The target is DUF2147 domain-containing protein from Saprospiraceae.

Target sequence: MKYRISLFILLGIFVQSGFSQNAIGIWKNLDDSDGKEKSHIEIYEHNGKLRGKVIKLLPSATITKCDQCTGDKKGKSLVGMDILWDMVKVGNKWENGEILDPKSGKIYSCKIELDGKDKLKVRGFMGVSILGRTQTWYKVK

Starting antibody Fv, heavy chain (HC) and light chain (LC), each numbered sequentially from its first residue: VH: QVQLVQSGAEVKKPGSSVKVSCKASGGNTDLSNSTISWVRQAPGQGLEWMGGIFFIFDEINYAQKFQGRVTITADESTSTAYMELSSLRSEDTAVYYCARANAADLDFVWGQGTTVTVSS VL: DIQMTQSPSSVSTSVGDRVTITCRASQDIDDLLAWYQQKPGKAPKLLIYDASTLLSGVPSRFSGSGSGTDFTLTISTLQPEDFATYYCQQVWYPPYTFGGGTKVDIK

Every structure here is a computed model, and every binding effect is likewise a computational prediction, not a measurement.

## HC Phe57 to Trp with HC Ala101 to Met

The first mutant carries two heavy-chain substitutions, Phe57 to Trp in CDR-H2 and Ala101 to Met in CDR-H3. Together they are predicted to be beneficial, and the mutant becomes the reference. Phe57 lies against target Tyr108, Gly124, Gly132 and Arg133; Trp57 keeps the last two and adds target Leu131, but gives up Tyr108 and Gly124. Ala101 touches only target Leu131, whereas Met101 also reaches target Ile130. The longer nonpolar side chain probably suits this greasy patch, though the pair was not separated.

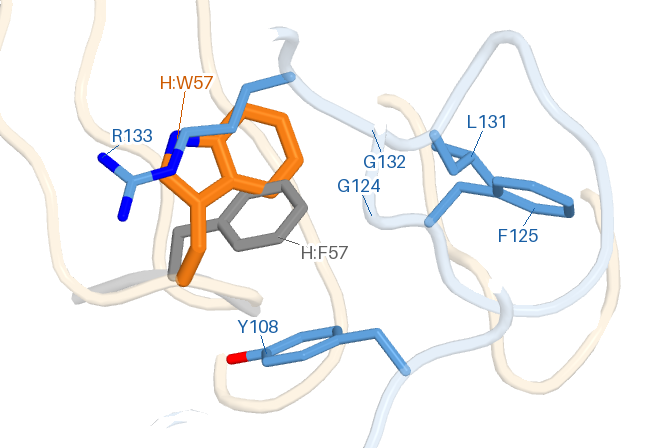
HC Phe57 to Trp beside target Tyr108, Gly124, Phe125, Leu131, Gly132 and Arg133, with the old side chain gray, the new one orange and the target blue. Dashes in these pictures mark polar contacts in a single prediction; only those that persist from model to model count as bonds in the text.

## HC Phe108 to Tyr with LC Tyr93 to Asp

This mutant changes Phe108 in CDR-H3 to Tyr and LC Tyr93 in CDR-L3 to Asp. It is expected to be a far weaker binder, so the reference stands. Phe108 packs against target Ile130; Tyr108 of the heavy chain only grazes target Val128 and Ile130. LC Tyr93 makes slight contact with target Thr134, and Asp93 makes none that lasts. Elsewhere, LC Asp30 loses its salt bridge with target Lys111, and LC Asp50 its hydrogen bond to the backbone of target Ile130. A likely factor is the polar hydroxyl that Tyr brings to a nonpolar contact, but Asp93 may matter as much.

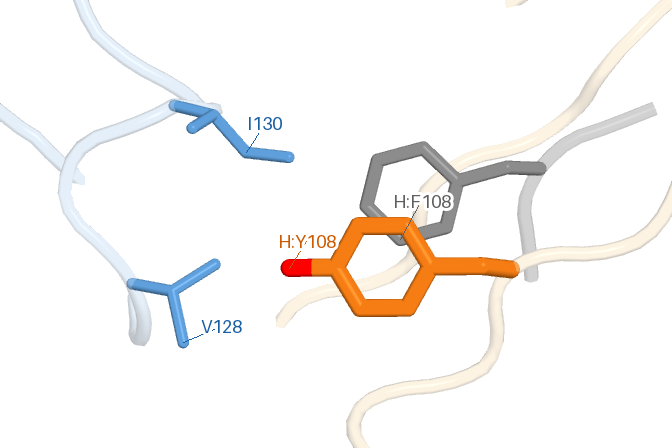
HC Phe108 to Tyr beside target Val128 and Ile130.

## HC Met101 to Val with LC Leu32 to Tyr

Here HC Met101 becomes Val and LC Leu32, in CDR-L1, becomes Tyr. Predicted binding is greatly reduced, and the reference is kept. In the reference, Met101 covers target Ile130 and Leu131, while Leu32 rests on target Arg123 and Ser129. For the mutant, the model settles on no dependable placement, so its new contacts cannot be read. Val is shorter than Met and Tyr bulkier than Leu; either change could disturb the fit, and nothing here tells them apart.

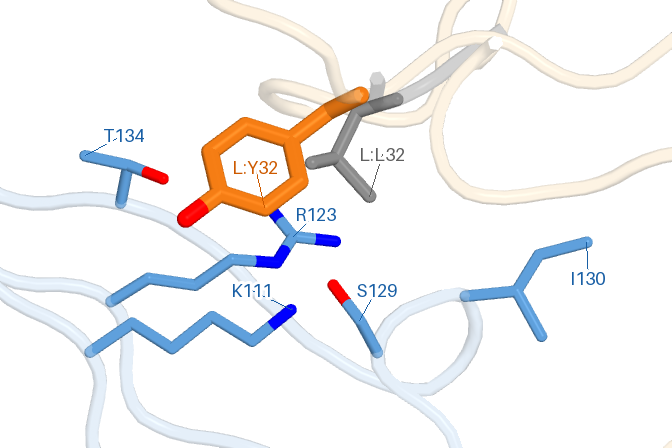
LC Leu32 to Tyr beside target Lys111, Arg123, Ser129, Ile130 and Thr134.

## HC Thr35 to Met with LC Leu32 to Ile

The next pair is HC Thr35 to Met in CDR-H1 and LC Leu32 to Ile. It is computed to be favorable, and this mutant becomes the new reference. Thr35 has no steady contact with the target, while Met35 packs against target Leu131. Ile32 keeps Leu32's contacts with target Arg123 and Ser129 and adds Ile130. LC Asp50 also gains a hydrogen bond to target Ser129 and contact with Ile130. There are costs: HC Ile56 leaves target Leu131, and HC Met101 leaves Ile130. The added nonpolar contact plausibly outweighs them, with the credit shared.

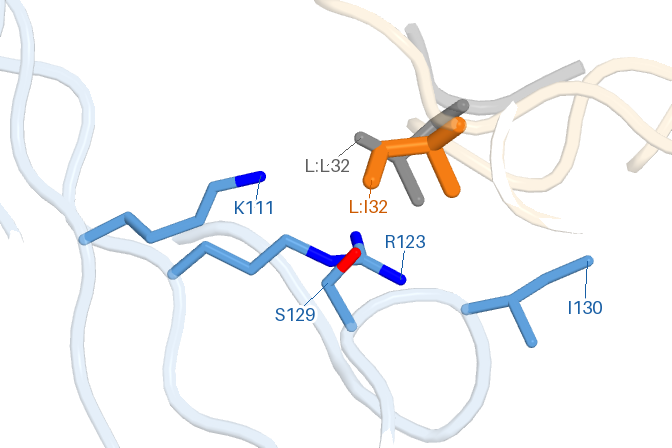
LC Leu32 to Ile beside target Lys111, Arg123, Ser129 and Ile130.

## HC Trp57 to Phe with LC Tyr93 to Trp

This mutant returns HC Trp57 to Phe and changes LC Tyr93 to Trp. It is expected to be a stronger binder and replaces the reference. Phe57 retains Trp57's contacts with target Tyr108, Leu131, Gly132 and Arg133, and regains Gly124. Tyr93 merely brushes target Thr134, whereas Trp93 packs against both Thr134 and Gln135. The larger aromatic surface at LC 93 is a reasonable explanation, but the change at HC 57 may contribute.

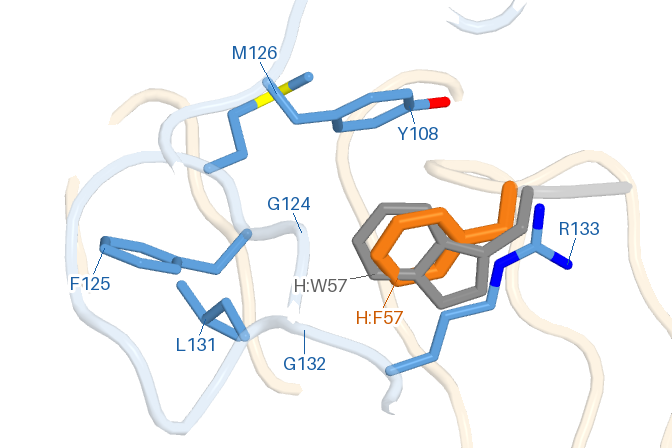
HC Trp57 to Phe beside target Tyr108, Gly124, Phe125, Met126, Leu131, Gly132 and Arg133.

## HC Asn33 to Tyr with LC Trp92 to Glu

HC Asn33, in CDR-H1, becomes Tyr, and LC Trp92, in CDR-L3, becomes Glu. The pair is predicted to be neutral, and the reference is retained. Both Asn33 and Tyr33 pack against target Met126. Trp92 contacts target Lys121, Arg123 and Thr134, and its backbone hydrogen-bonds to Thr134. Glu92 exchanges much of this for a salt bridge with target Lys121 and a hydrogen bond to Thr134. An acid facing a lysine may roughly repay the lost aromatic contact.

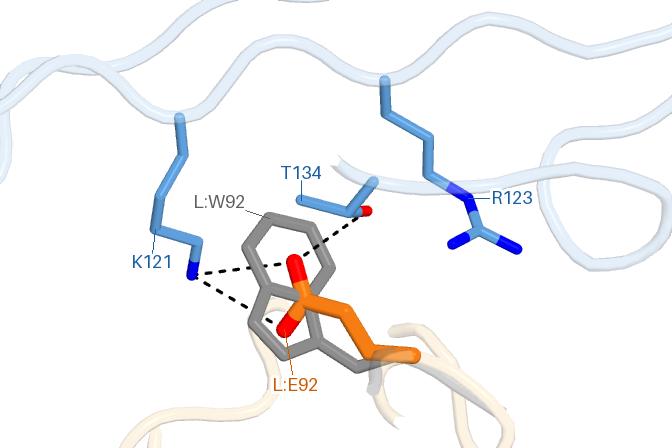
LC Trp92 to Glu beside target Lys121, Arg123 and Thr134.

## HC Asp58 to Gly with LC Ile32 to Met

The substitutions are HC Asp58 to Gly in CDR-H2 and LC Ile32 to Met. Together they are computed to be strongly unfavorable, leaving the reference unchanged. Asp58 forms a salt bridge with target Lys106; Gly58, having no side chain, cannot. Nearby, the backbones of HC Phe55 and Ile56 also lose their hydrogen bonds to Lys106. Met32 still touches target Arg123 and Ser129 but no longer Ile130. The lost charge pair is a likely contributor, though the light-chain change could add to the harm.

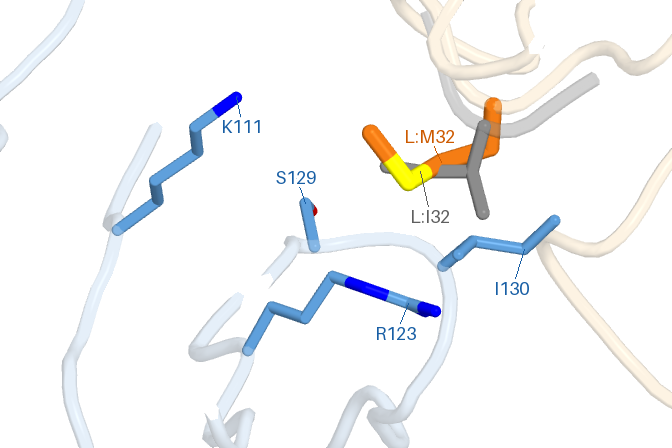
LC Ile32 to Met beside target Lys111, Arg123, Ser129 and Ile130.

## HC Leu106 to Tyr with LC Asp31 to Glu

With HC Leu106 in CDR-H3 changed to Tyr and LC Asp31 in CDR-L1 changed to Glu, predicted binding is essentially unchanged. The reference is not replaced. Leu106 packs against target Val128, and Tyr106 extends this to Gly127 and Leu131. Glu31 keeps Asp31's salt bridge with target Lys111, as its equal charge would allow. LC Asp50 loses a hydrogen bond to target Ser129, which may offset the extra contact.

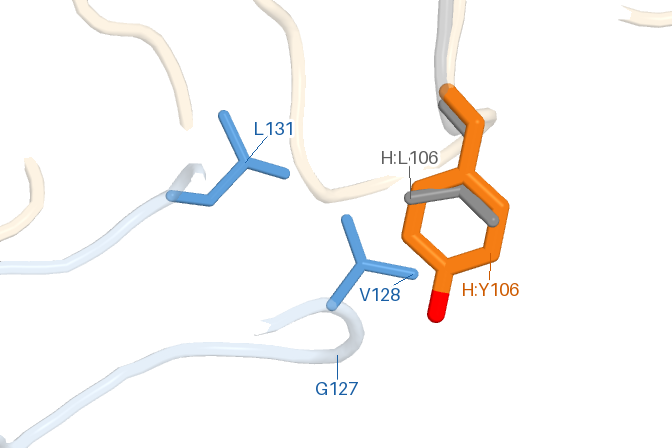
HC Leu106 to Tyr beside target Gly127, Val128 and Leu131.

## HC Ile36 to Phe with LC Ile32 to Glu

HC Ile36, in CDR-H1, is changed to Phe, and LC Ile32 to Glu. The mutant is predicted to be far more weakly bound, and the reference carries on. Neither Ile36 nor Phe36 steadily touches the target. Glu32 gains salt bridges with target Lys111 and Arg123 and a hydrogen bond to Ser129, but loses Ile32's contact with Ile130. The new charge pairs make the size of this drop hard to explain from contacts alone.

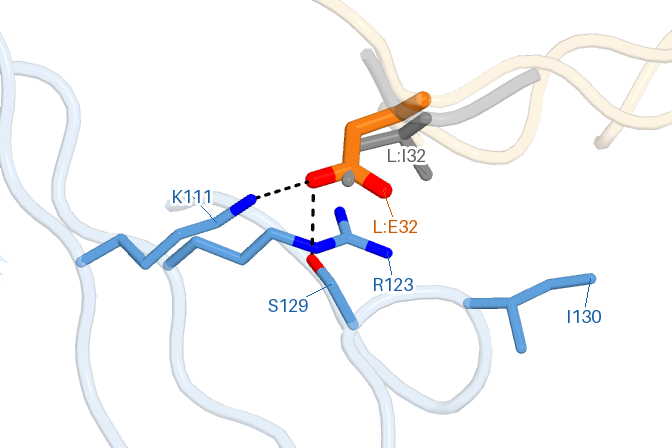
LC Ile32 to Glu beside target Lys111, Arg123, Ser129 and Ile130.

## LC Asp30 to Ser with LC Ile32 to Arg

Both substitutions fall in CDR-L1: Asp30 to Ser and Ile32 to Arg. They are computed to be strongly deleterious, and the reference remains. Asp30 pairs with target Lys93 and Lys111, despite sitting near the like-charged Glu113. The mutant has no trustworthy modelled placement, so only the losses can be discussed. Ser removes a negative charge and Arg adds a positive one close to target lysines and Arg123, so repulsion is a plausible cause.

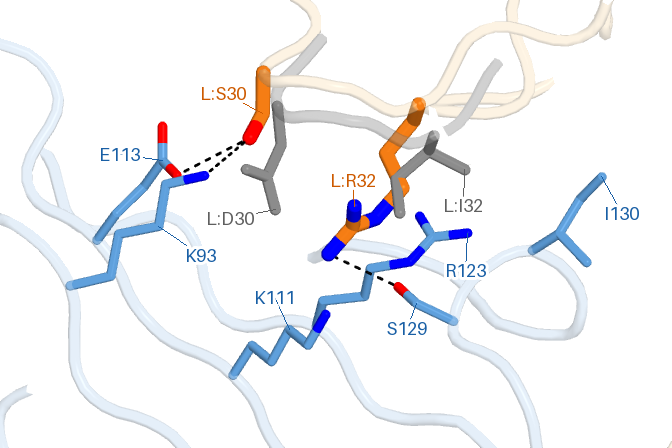
LC Asp30 to Ser and Ile32 to Arg beside target Lys93, Lys111, Glu113, Arg123, Ser129 and Ile130.

## LC Asp50 to Phe with LC Tyr96 to Asn

LC Asp50 in CDR-L2 becomes Phe, and LC Tyr96 in CDR-L3 becomes Asn. This mutant is expected to be a much weaker binder, and the reference holds. Asp50 hydrogen-bonds to target Ser129 and to the backbones of Ser129 and Ile130; Tyr96 only skims target Gly132 and Arg133. The mutant's pose is too uncertain to interpret. Phe cannot replace Asp50's side-chain hydrogen bonds, which probably matters, although Asn96 is not excluded.

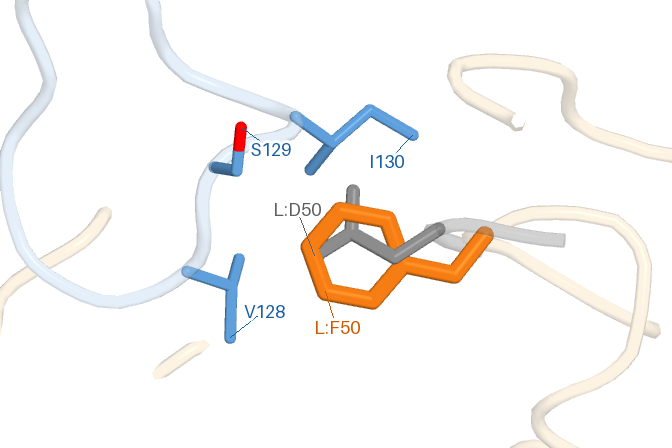
LC Asp50 to Phe beside target Val128, Ser129 and Ile130.

## HC Phe108 to Pro with LC Asp31 to Leu

This time HC Phe108 becomes Pro and LC Asp31 becomes Leu. Predicted binding falls sharply, so the reference is kept. Phe108's packing on target Ile130 and Asp31's salt bridge with target Lys111 both vanish, and neither new residue holds a steady contact. LC Asp50 also loses contacts with target Ser129 and Ile130. Losing an aromatic ring and a negative charge together fits the result, without showing which costs more.

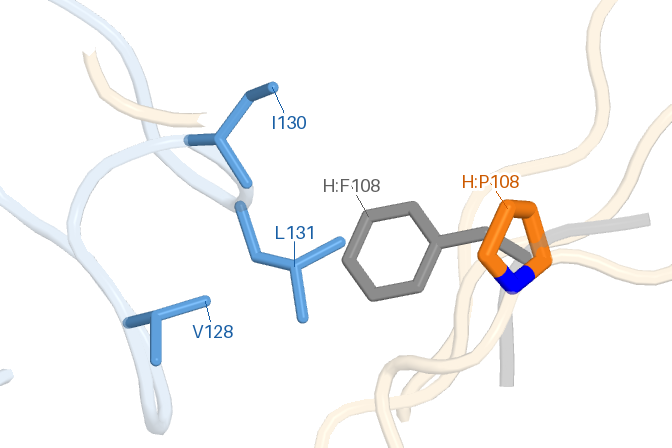
HC Phe108 to Pro beside target Val128, Ile130 and Leu131.

## HC Phe54 to Asp with LC Trp93 to Ile

The changes are HC Phe54 to Asp in CDR-H2 and LC Trp93 to Ile. The pair is predicted to be deleterious, and the reference stays in place. Residue 54 has no steady target contact in either form. Trp93 packs against target Thr134 and Gln135, but Ile93 barely meets Thr134, and the backbone hydrogen bond from LC Trp92 to Thr134 disappears. The smaller, non-aromatic side chain probably covers this edge less well.

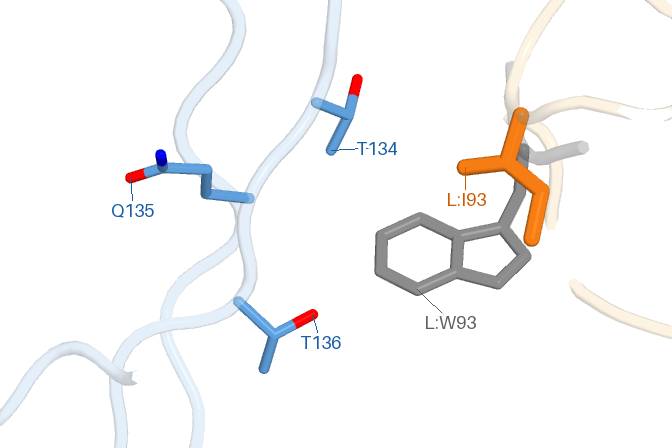
LC Trp93 to Ile beside target Thr134, Gln135 and Thr136.

## HC Ile56 to Val with LC Trp93 to Gln

HC Ile56, in CDR-H2, becomes Val, while LC Trp93 becomes Gln. The mutant is computed to be far less favorable and is not carried forward. Val56 preserves every listed contact of Ile56: backbone hydrogen bonds to target Lys106 and Tyr108, and packing on Tyr108 and Met126. Gln93, by contrast, loses Trp93's contacts with target Thr134 and Gln135. The contacts therefore point toward the loss of the aromatic ring, but do not prove it.

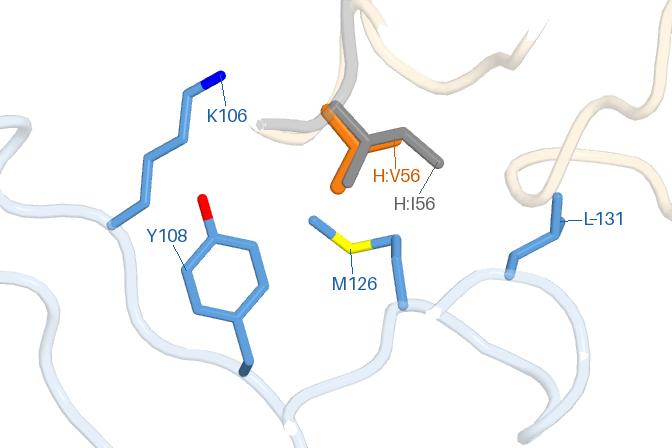
HC Ile56 to Val beside target Lys106, Tyr108, Met126 and Leu131.

## The best design and what the target wants

The best design is the mutant that joined HC Phe57 with LC Trp93. It differs from the start by HC Thr35 to Met, HC Ala101 to Met, LC Leu32 to Ile and LC Tyr93 to Trp, and is predicted to bind far better.

Best design: VH: QVQLVQSGAEVKKPGSSVKVSCKASGGNTDLSNSMISWVRQAPGQGLEWMGGIFFIFDEINYAQKFQGRVTITADESTSTAYMELSSLRSEDTAVYYCARMNAADLDFVWGQGTTVTVSS VL: DIQMTQSPSSVSTSVGDRVTITCRASQDIDDILAWYQQKPGKAPKLLIYDASTLLSGVPSRFSGSGSGTDFTLTISTLQPEDFATYYCQQVWWPPYTFGGGTKVDIK

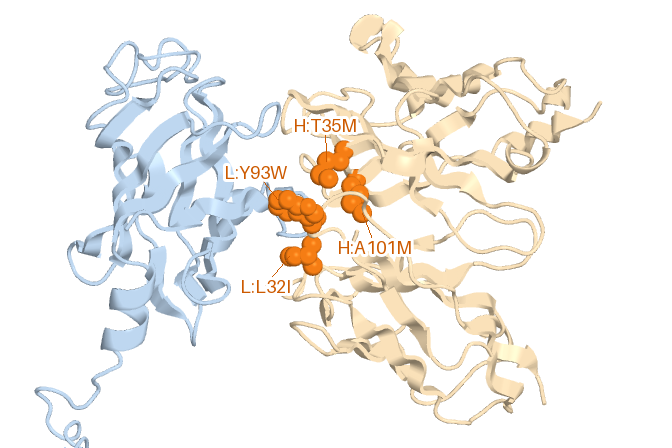
The whole final complex, target pale blue and binder pale orange, with the side chains that differ from the start as orange spheres.

The predictions favor a binder that combines a nonpolar center with acidic surroundings. Around target Met126, Val128, Ile130 and Leu131, they favor Met at HC 35 and 101 and Phe at HC 108, where Tyr and Pro both appear in much weaker mutants. HC 57 accepts Phe or Trp within improved designs. HC Leu106 can become Tyr without apparent loss.

Target Lys93, Lys106 and Lys111 call for acids: Asp at HC 58 and LC 30, and Asp or Glu at LC 31. LC Asp50 is best kept for its hydrogen bonds to target Ser129 and Ile130. At LC 32, Ile or Leu is favored; Tyr, Met, Glu and Arg all accompany large losses. At LC 93, Trp is favored beside target Thr134 and Gln135, while Asp, Ile and Gln accompany losses. LC 92 seems to tolerate Trp or Glu.

The things to avoid are removing the acids that face lysines, putting charge at LC 32, and shrinking the aromatic side chain at LC 93. Because every mutant carried two substitutions, these remain leanings about single positions, not isolated effects.